# A nanobody against a SnoaL-like polyketide cyclase

This site on a SnoaL-like polyketide cyclase poses a problem of mixed chemistry. A helix presents acidic and amide side chains next to a leucine, and a nearby loop adds two phenylalanines. A binder has to cover the greasy surface while paying for any polar groups it takes out of water.

Target sequence: MTYRSTEQVFRDHLALAQAGDVETDLARNFAPDCVPLTRFGTFMGHAGVRDVAQLVAEQLGPATYDYKTVGWSGELAFLEWTAATDRATIPDGADSFLIQAGQIRAMTIHDSVYPPSTASPQE

Starting nanobody: QVQLQESGGGLVQPGGSLRLSCAASGSISSDMRRGWYRQAPGKQRELVAAIFSSGRTVYADSVKGRFTISRDNAKNTVYLQMNSLKPEDTAVYYCTAFDPYTKRSYWGQGTQVTVSS

The two are predicted to dock like this:
Amino acid sequence: MTYRSTEQVFRDHLALAQAGDVETDLARNFAPDCVPLTRFGTFMGHAGVRDVAQLVAEQLGPATYDYKTVGWSGELAFLEWTAATDRATIPDGADSFLIQAGQIRAMTIHDSVYPPSTASPQE
Amino acid sequence: QVQLQESGGGLVQPGGSLRLSCAASGSISSDMRRGWYRQAPGKQRELVAAIFSSGRTVYADSVKGRFTISRDNAKNTVYLQMNSLKPEDTAVYYCTAFDPYTKRSYWGQGTQVTVSS
């Protein structure tokens, strides 16, 4: 059996995340024992991914993500992104992904949350 | 709709303790995640602590071991116990509730915490 490539998994994840379809994304792209590593600590499995997604949704509300840098090599994928909503601005989103056997096994997530429309002065 | 009211803020010396409370009224439910954010002047708003309906808690690294979030579902109230306070903890603290079904967030008006010698 041939697994999906890193690119195929990563692009599918990005599309589903943009659509806000967490359950389809989990079913297709995340290993059952995947590990999100975040500034709030380590989460585990699909339940952990749901918890992280809920924290993001609280801060942003409905969002359109702007994917700034999208790259992959071997088992690694890298994403830089921004978002701005009526609730918040995230100017520095950065995620990395370990993708093995057609599934995300681990990821890291960085983001800083700023007030809406009045993002912190550039410096 | 949900209304959130913070209390318990104030002025305290470094090393001191405060307990914040957040009472919720209206269409609040035990399925909602509750949390605390803070914002100092000129700084970004940051999540301090959250408690999920399952009882799972998360904390910002800067407060881990010093702050404890807890929940009393019978009173629709969450608490933030803040120990070993530092000047860096000075901020307006906002409580929140997140409805996992509607994806709506509710925010209180905030309470000031000032830690100074």

All structures and outcomes here are computed, so each shift in binding is a prediction rather than a measurement. Numbering runs sequentially along each chain, not by an antibody scheme. Every change is in the binder, and each variant is compared with the template, the best design so far.

## CDR3 and the target helix

K103L replaces a CDR3 lysine that only grazes target R87. The predicted effect is negative. The variant has no reliable placement on the target, a result that so faint a contact does not explain.

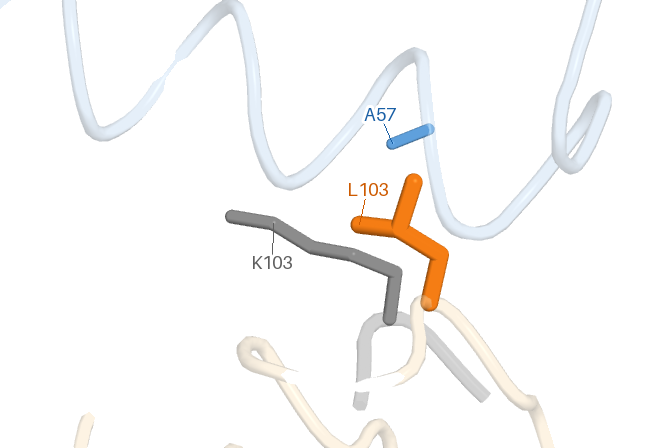
K103L near target A57, with the old side chain in gray, the new one in orange and the target in blue. In every panel, a dashed line is a polar contact in that particular model; only those that persist from model to model count as bonds in the text.

F98V shrinks a CDR3 side chain that lies across target Q54, A57 and E58. This has a negative predicted effect, and no convincing complex forms. Valine is probably too short to cover the same stretch of helix.

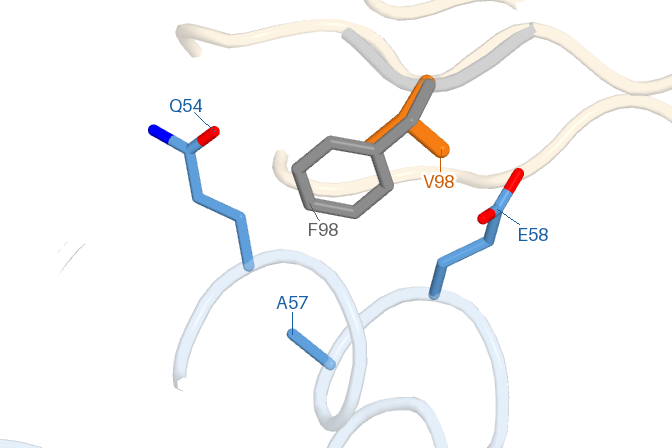
F98V laid onto the template's pose, with target Q54, A57 and E58.

T96V removes the CDR3 hydroxyl that hydrogen-bonds to target E58. The predicted effect is neutral, and the template stays. Valine, similar in shape, still rests against E58, suggesting that this hydrogen bond is dispensable.

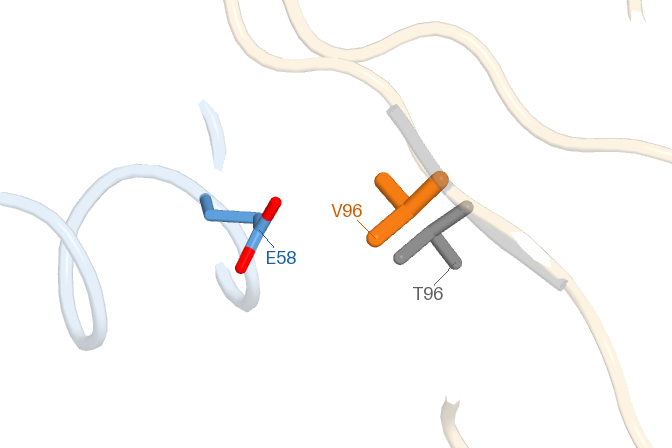
T96V beside target E58.

## CDR2 and the flanks of CDR3

In CDR2, F52R puts a charge in place of a ring that contacts target D51 and L55. The predicted effect comes out negative, with no dependable binding arrangement. Arginine could in principle pair with D51, but that apparently cannot replace aromatic packing over the leucine.

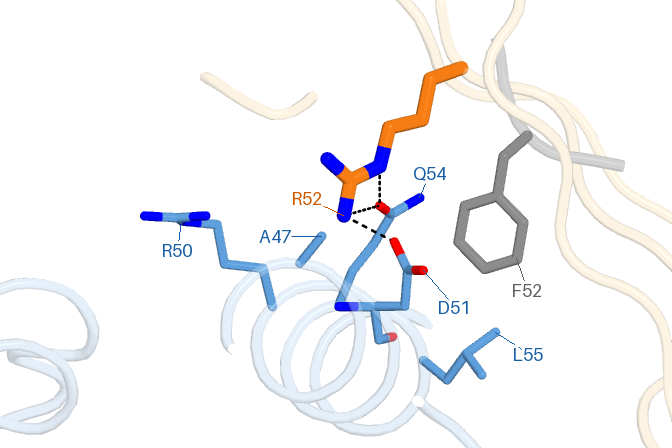
F52R among target A47, R50, D51, Q54 and L55.

R56Y + P100T alters two loops. Binder R56 in CDR2 leans on target F43 and forms a salt bridge with target D51, while P100 in CDR3 just brushes target Q54. Together the changes have a negative predicted effect and leave the placement uncertain. Losing the salt bridge is a plausible cause, though neither change is tested alone.

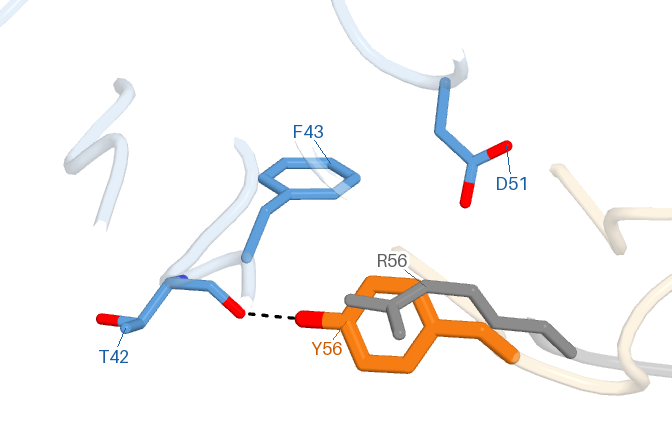
R56Y with target T42, F43 and D51.

R104Y exchanges a CDR3 arginine that hardly reaches target R87. The predicted effect is neutral, so the change is not kept. Tyrosine makes the same marginal contact, as might be expected at the rim of an interface.

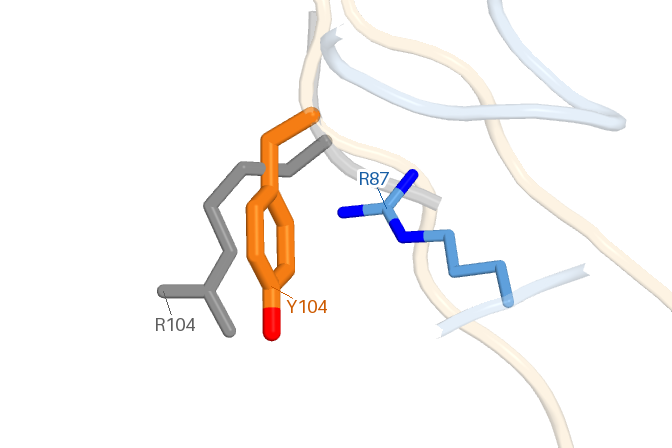
R104Y near target R87.

R56E + S105Q reverses the charge facing target D51 and F43, and lengthens a CDR3 serine that skims target E58 and R87. Here the predicted effect is negative, and the binder finds no well-defined position. Repulsion between the new glutamate and D51 would make sense, but the larger residue at binder position 105 may contribute.

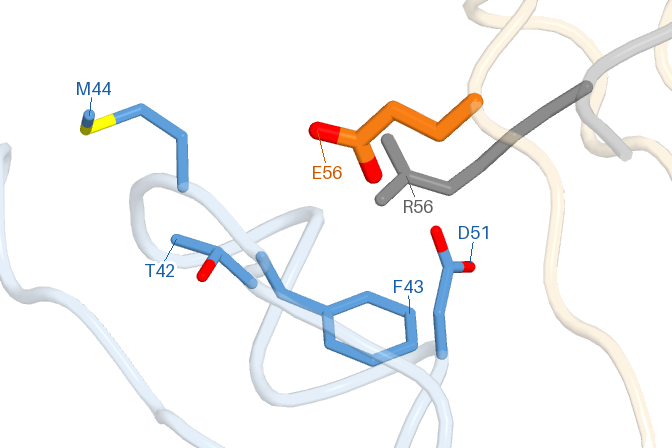
R56E with target T42, F43, M44 and D51.

M32W + V58I enlarges a CDR1 residue with no persistent target contact and a CDR2 valine that sits against target F43. The pair is neutral in predicted effect and is set aside. Binder W32 finds no lasting partner, while I58 reaches target F40, F43 and L55. Broader contact brings no evident gain in this combination.

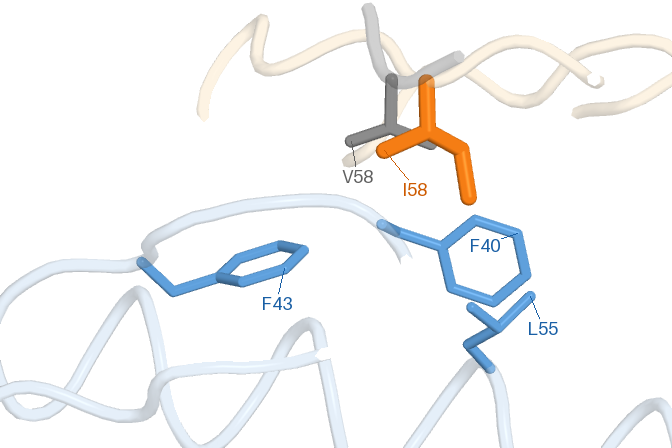
V58I with target F40, F43 and L55.

S105G strips away the side chain that lightly touches target E58 and R87. The predicted effect is again neutral, and serine stays. Glycine holds no regular contact, so the serine seems to contribute little in this template.

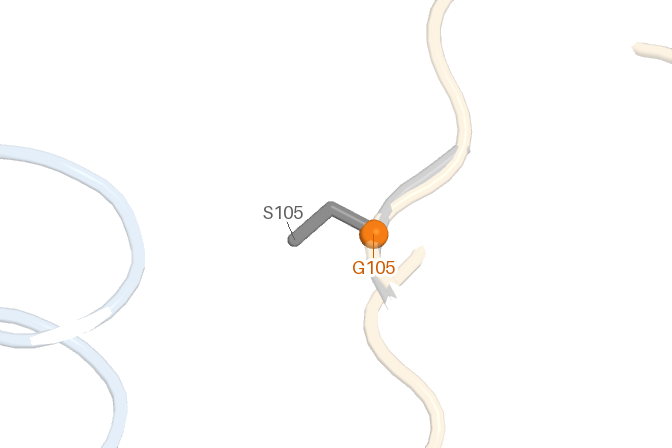
S105G, with the old binder laid onto the new pose.

P100D places a carboxylate in CDR3 where proline only brushes target Q54. The predicted effect is positive, and this variant becomes the template. Aspartate settles against Q54 and hydrogen-bonds to it. The gain probably comes from giving the amide a polar partner, although removing proline may also relax the loop.

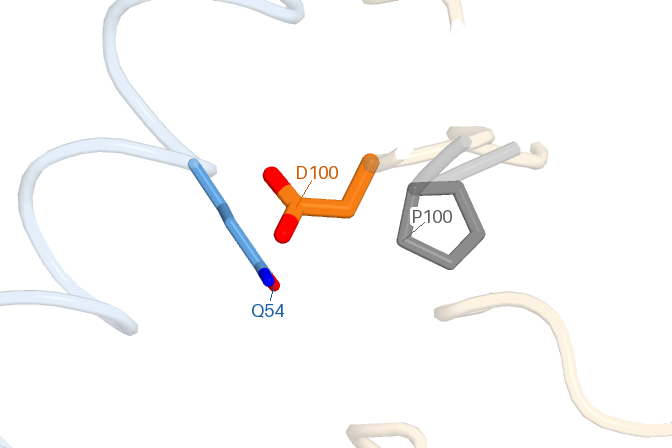
P100D beside target Q54.

## Around target L55 and E58

S105W acts on a serine that, in the new template, lies against target E58 and hydrogen-bonds to its backbone and to target R87. The predicted effect is strongly negative. No credible complex remains, likely because the indole both removes the hydroxyl and crowds a narrow space.

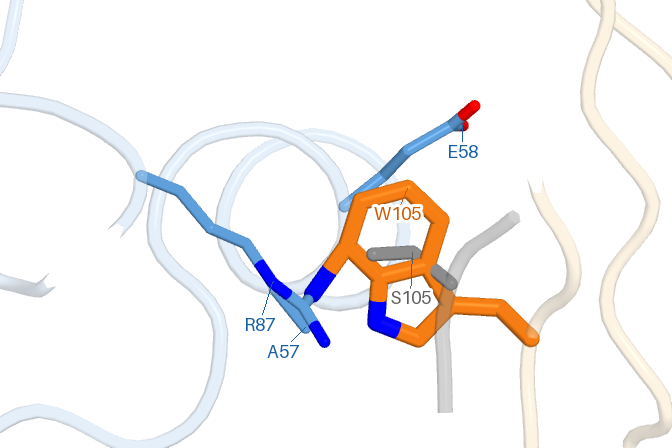
S105W with target A57, E58 and R87.

A50F adds a ring in CDR2 where alanine scarcely meets target L55. A large negative effect is predicted, and the binder cannot be placed with confidence. There is probably too little room here for phenylalanine, however well its chemistry matches leucine.

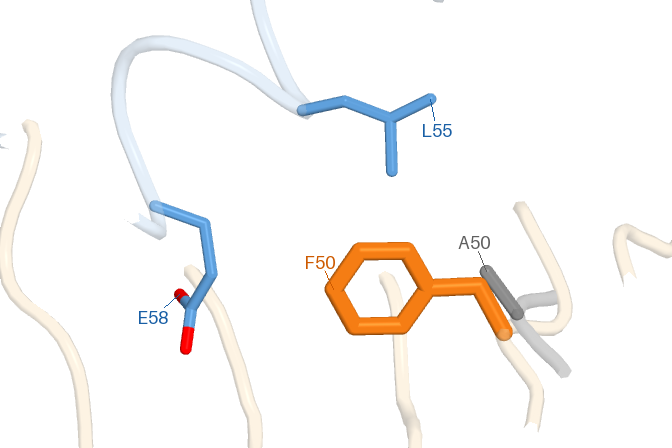
A50F near target L55 and E58.

R33M removes a well-connected CDR1 arginine, which hydrogen-bonds to the backbone of target Q54, contacts target L55 and E58, and forms a salt bridge with the latter. The predicted effect is strongly positive, making this the new template.

Methionine lies along target Q54, L55 and E58, and the surrounding contacts reorganize. Binder S53 gains backbone and side-chain hydrogen bonds to target Q54, and the backbone of binder K103 bonds to target R87. Meanwhile binder T96 loses its bond to E58, and binder F98 and D100 no longer press against Q54. A flexible nonpolar chain may fit the helix without the cost of burying arginine's bulky charged tip, letting its neighbours find better partners.

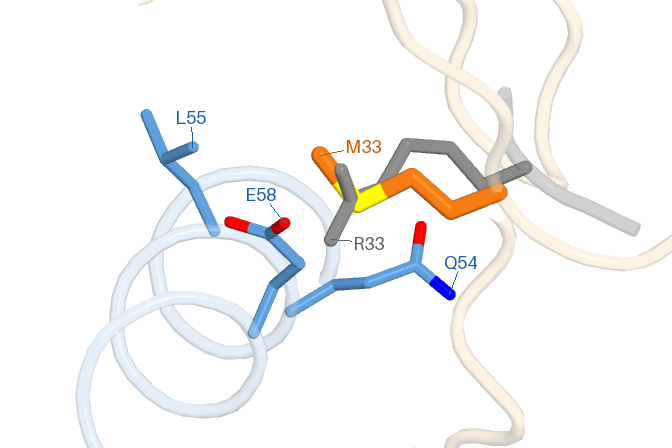
R33M with target Q54, L55 and E58.

T96H enlarges a threonine that now only grazes target E58. Its predicted effect is negative. Histidine contacts and hydrogen-bonds to E58, and binder F98 and D100 return to target Q54, but binder S53 loses its bonds to that glutamine. The change seems to undo part of the arrangement that came with R33M.

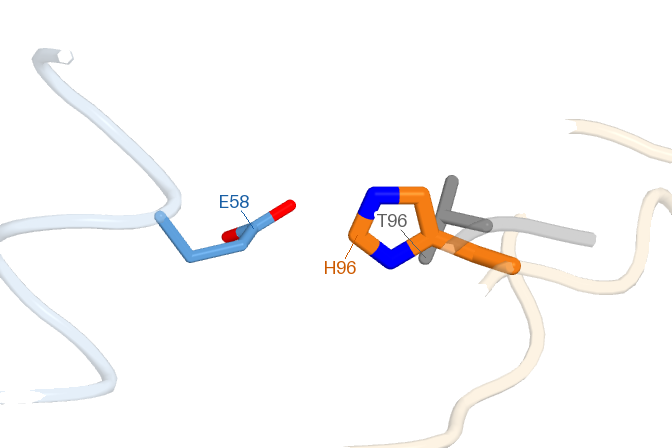
T96H beside target E58.

## Contacts on either side of the helix

F98N + K103W replaces the ring resting on target A57 and E58, along with the lysine whose backbone bonds to target R87. For this pair the predicted effect is negative. Binder N98 hydrogen-bonds to target Q54, while W103 lies against target V22, A53, Q54 and A57 and no longer bonds to R87. Binder Y37, L47 and T96 gain contacts, but F52 and S53 let go of target Q54. This suggests a shift to a less favorable fit, which cannot be assigned to either change alone.

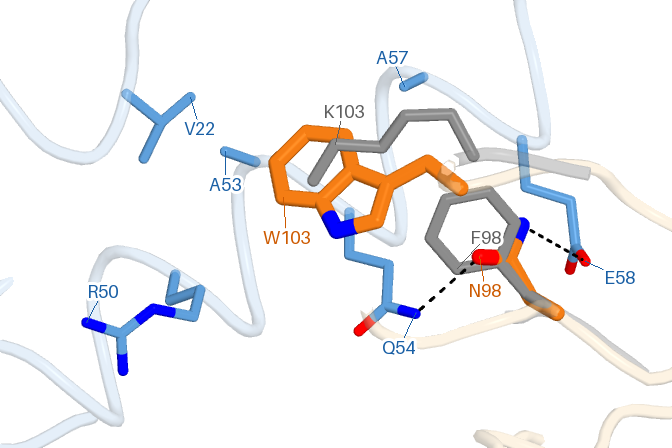
F98N + K103W, with the old binder laid onto the new pose, near target V22, A53, Q54, A57 and E58.

V58F + F98W adds bulk at the valine now touching target F40 and at the ring on target A57 and E58. The predicted effect is negative by a wide margin. Both new residues keep those partners, and W98 also reaches target G61. Elsewhere, binder F52 leaves target Q54, and the hydrogen bonds from binder R56 to the target T42 backbone and from binder K103 to target R87 disappear. One or both larger rings may be wedging the surfaces apart.

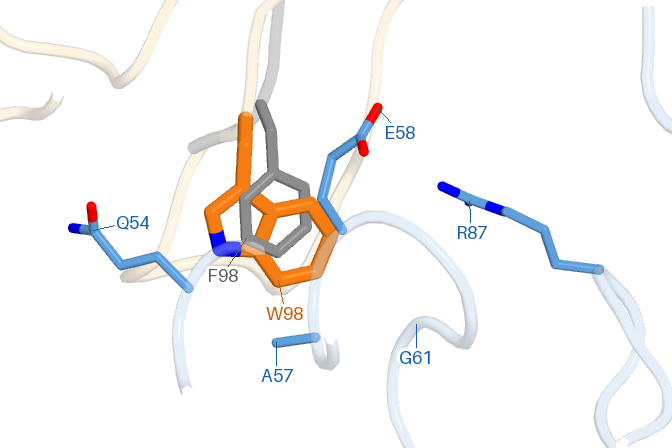
F98W with target Q54, A57, E58, G61 and R87.

V58I + Y101R extends the valine on target F40 by one carbon and replaces a CDR3 tyrosine that has no stable target contact. A positive effect is predicted, and both changes enter the template. Binder I58 spans target F40 and L55, while R101 stays unengaged. Fuller hydrophobic packing or long-range attraction to the acidic site could be responsible. Since V58I is neutral alongside M32W in the starting design, the credit remains open.

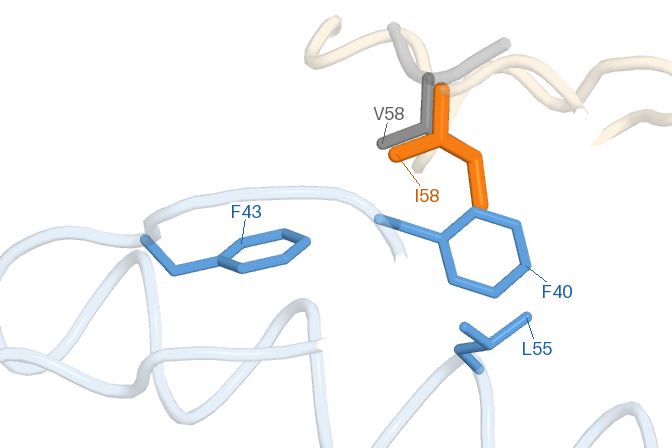
V58I among target F40, F43 and L55.

R56K + K103Y changes the arginine that contacts target F43 and bonds to the target T42 backbone, plus the lysine that touches target P62 and bonds through its own backbone to target R87. The predicted effect is neutral, and the template stands. The new residues preserve these interactions, with K56 adding target D51 and Y103 adding target A57 and G61. Binder I58 also reaches target F43, and binder D100 bonds to target Q54. The extra contacts apparently add little once the existing ones are maintained.

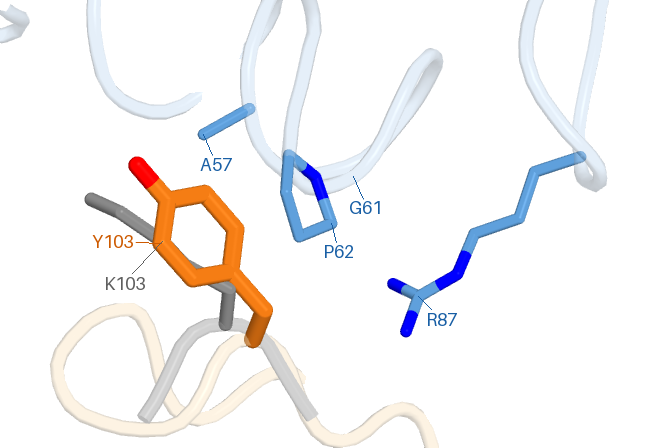
K103Y with target A57, G61, P62 and R87.

## The interface as a whole

The best design is R33M + V58I + P100D + Y101R. Relative to the starting nanobody, the predicted effect is strongly positive, and the interface is modelled with confidence.

Final sequence: QVQLQESGGGLVQPGGSLRLSCAASGSISSDMMRGWYRQAPGKQRELVAAIFSSGRTIYADSVKGRFTISRDNAKNTVYLQMNSLKPEDTAVYYCTAFDDRTKRSYWGQGTQVTVSS

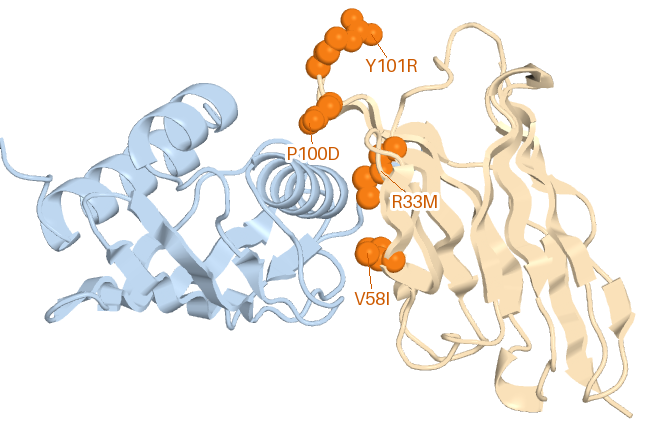
The final complex, with the target in pale blue, the binder in pale orange and the side chains that differ from the start as orange spheres.

The predictions favor a nonpolar cover for the target helix, made of a flexible methionine at binder position 33 and phenylalanines at 52 and 98. Beside it, binder L47 and a medium aliphatic residue at 58 meet target F40, while framework Q44 rests on target Y114 and P115.

Hydrogen bonds surround this core: binder Y37 pairs with target E58, binder S53 with target Q54, and binder S54 with target D51. Binder S105 and the K103 backbone hold target R87. A long basic residue appears to suit binder position 56. Aspartate is favored over proline at 100, although its contact does not persist in the final model.

The predictions argue against bulky rings at binder positions 50 and 105, arginine at 33 or 52, histidine at 96, leucine at 103, shrinking 98, and enlarging 58 and 98 together. At this site, an added contact is expected to help only if the neighbouring packing and hydrogen bonds can accommodate it.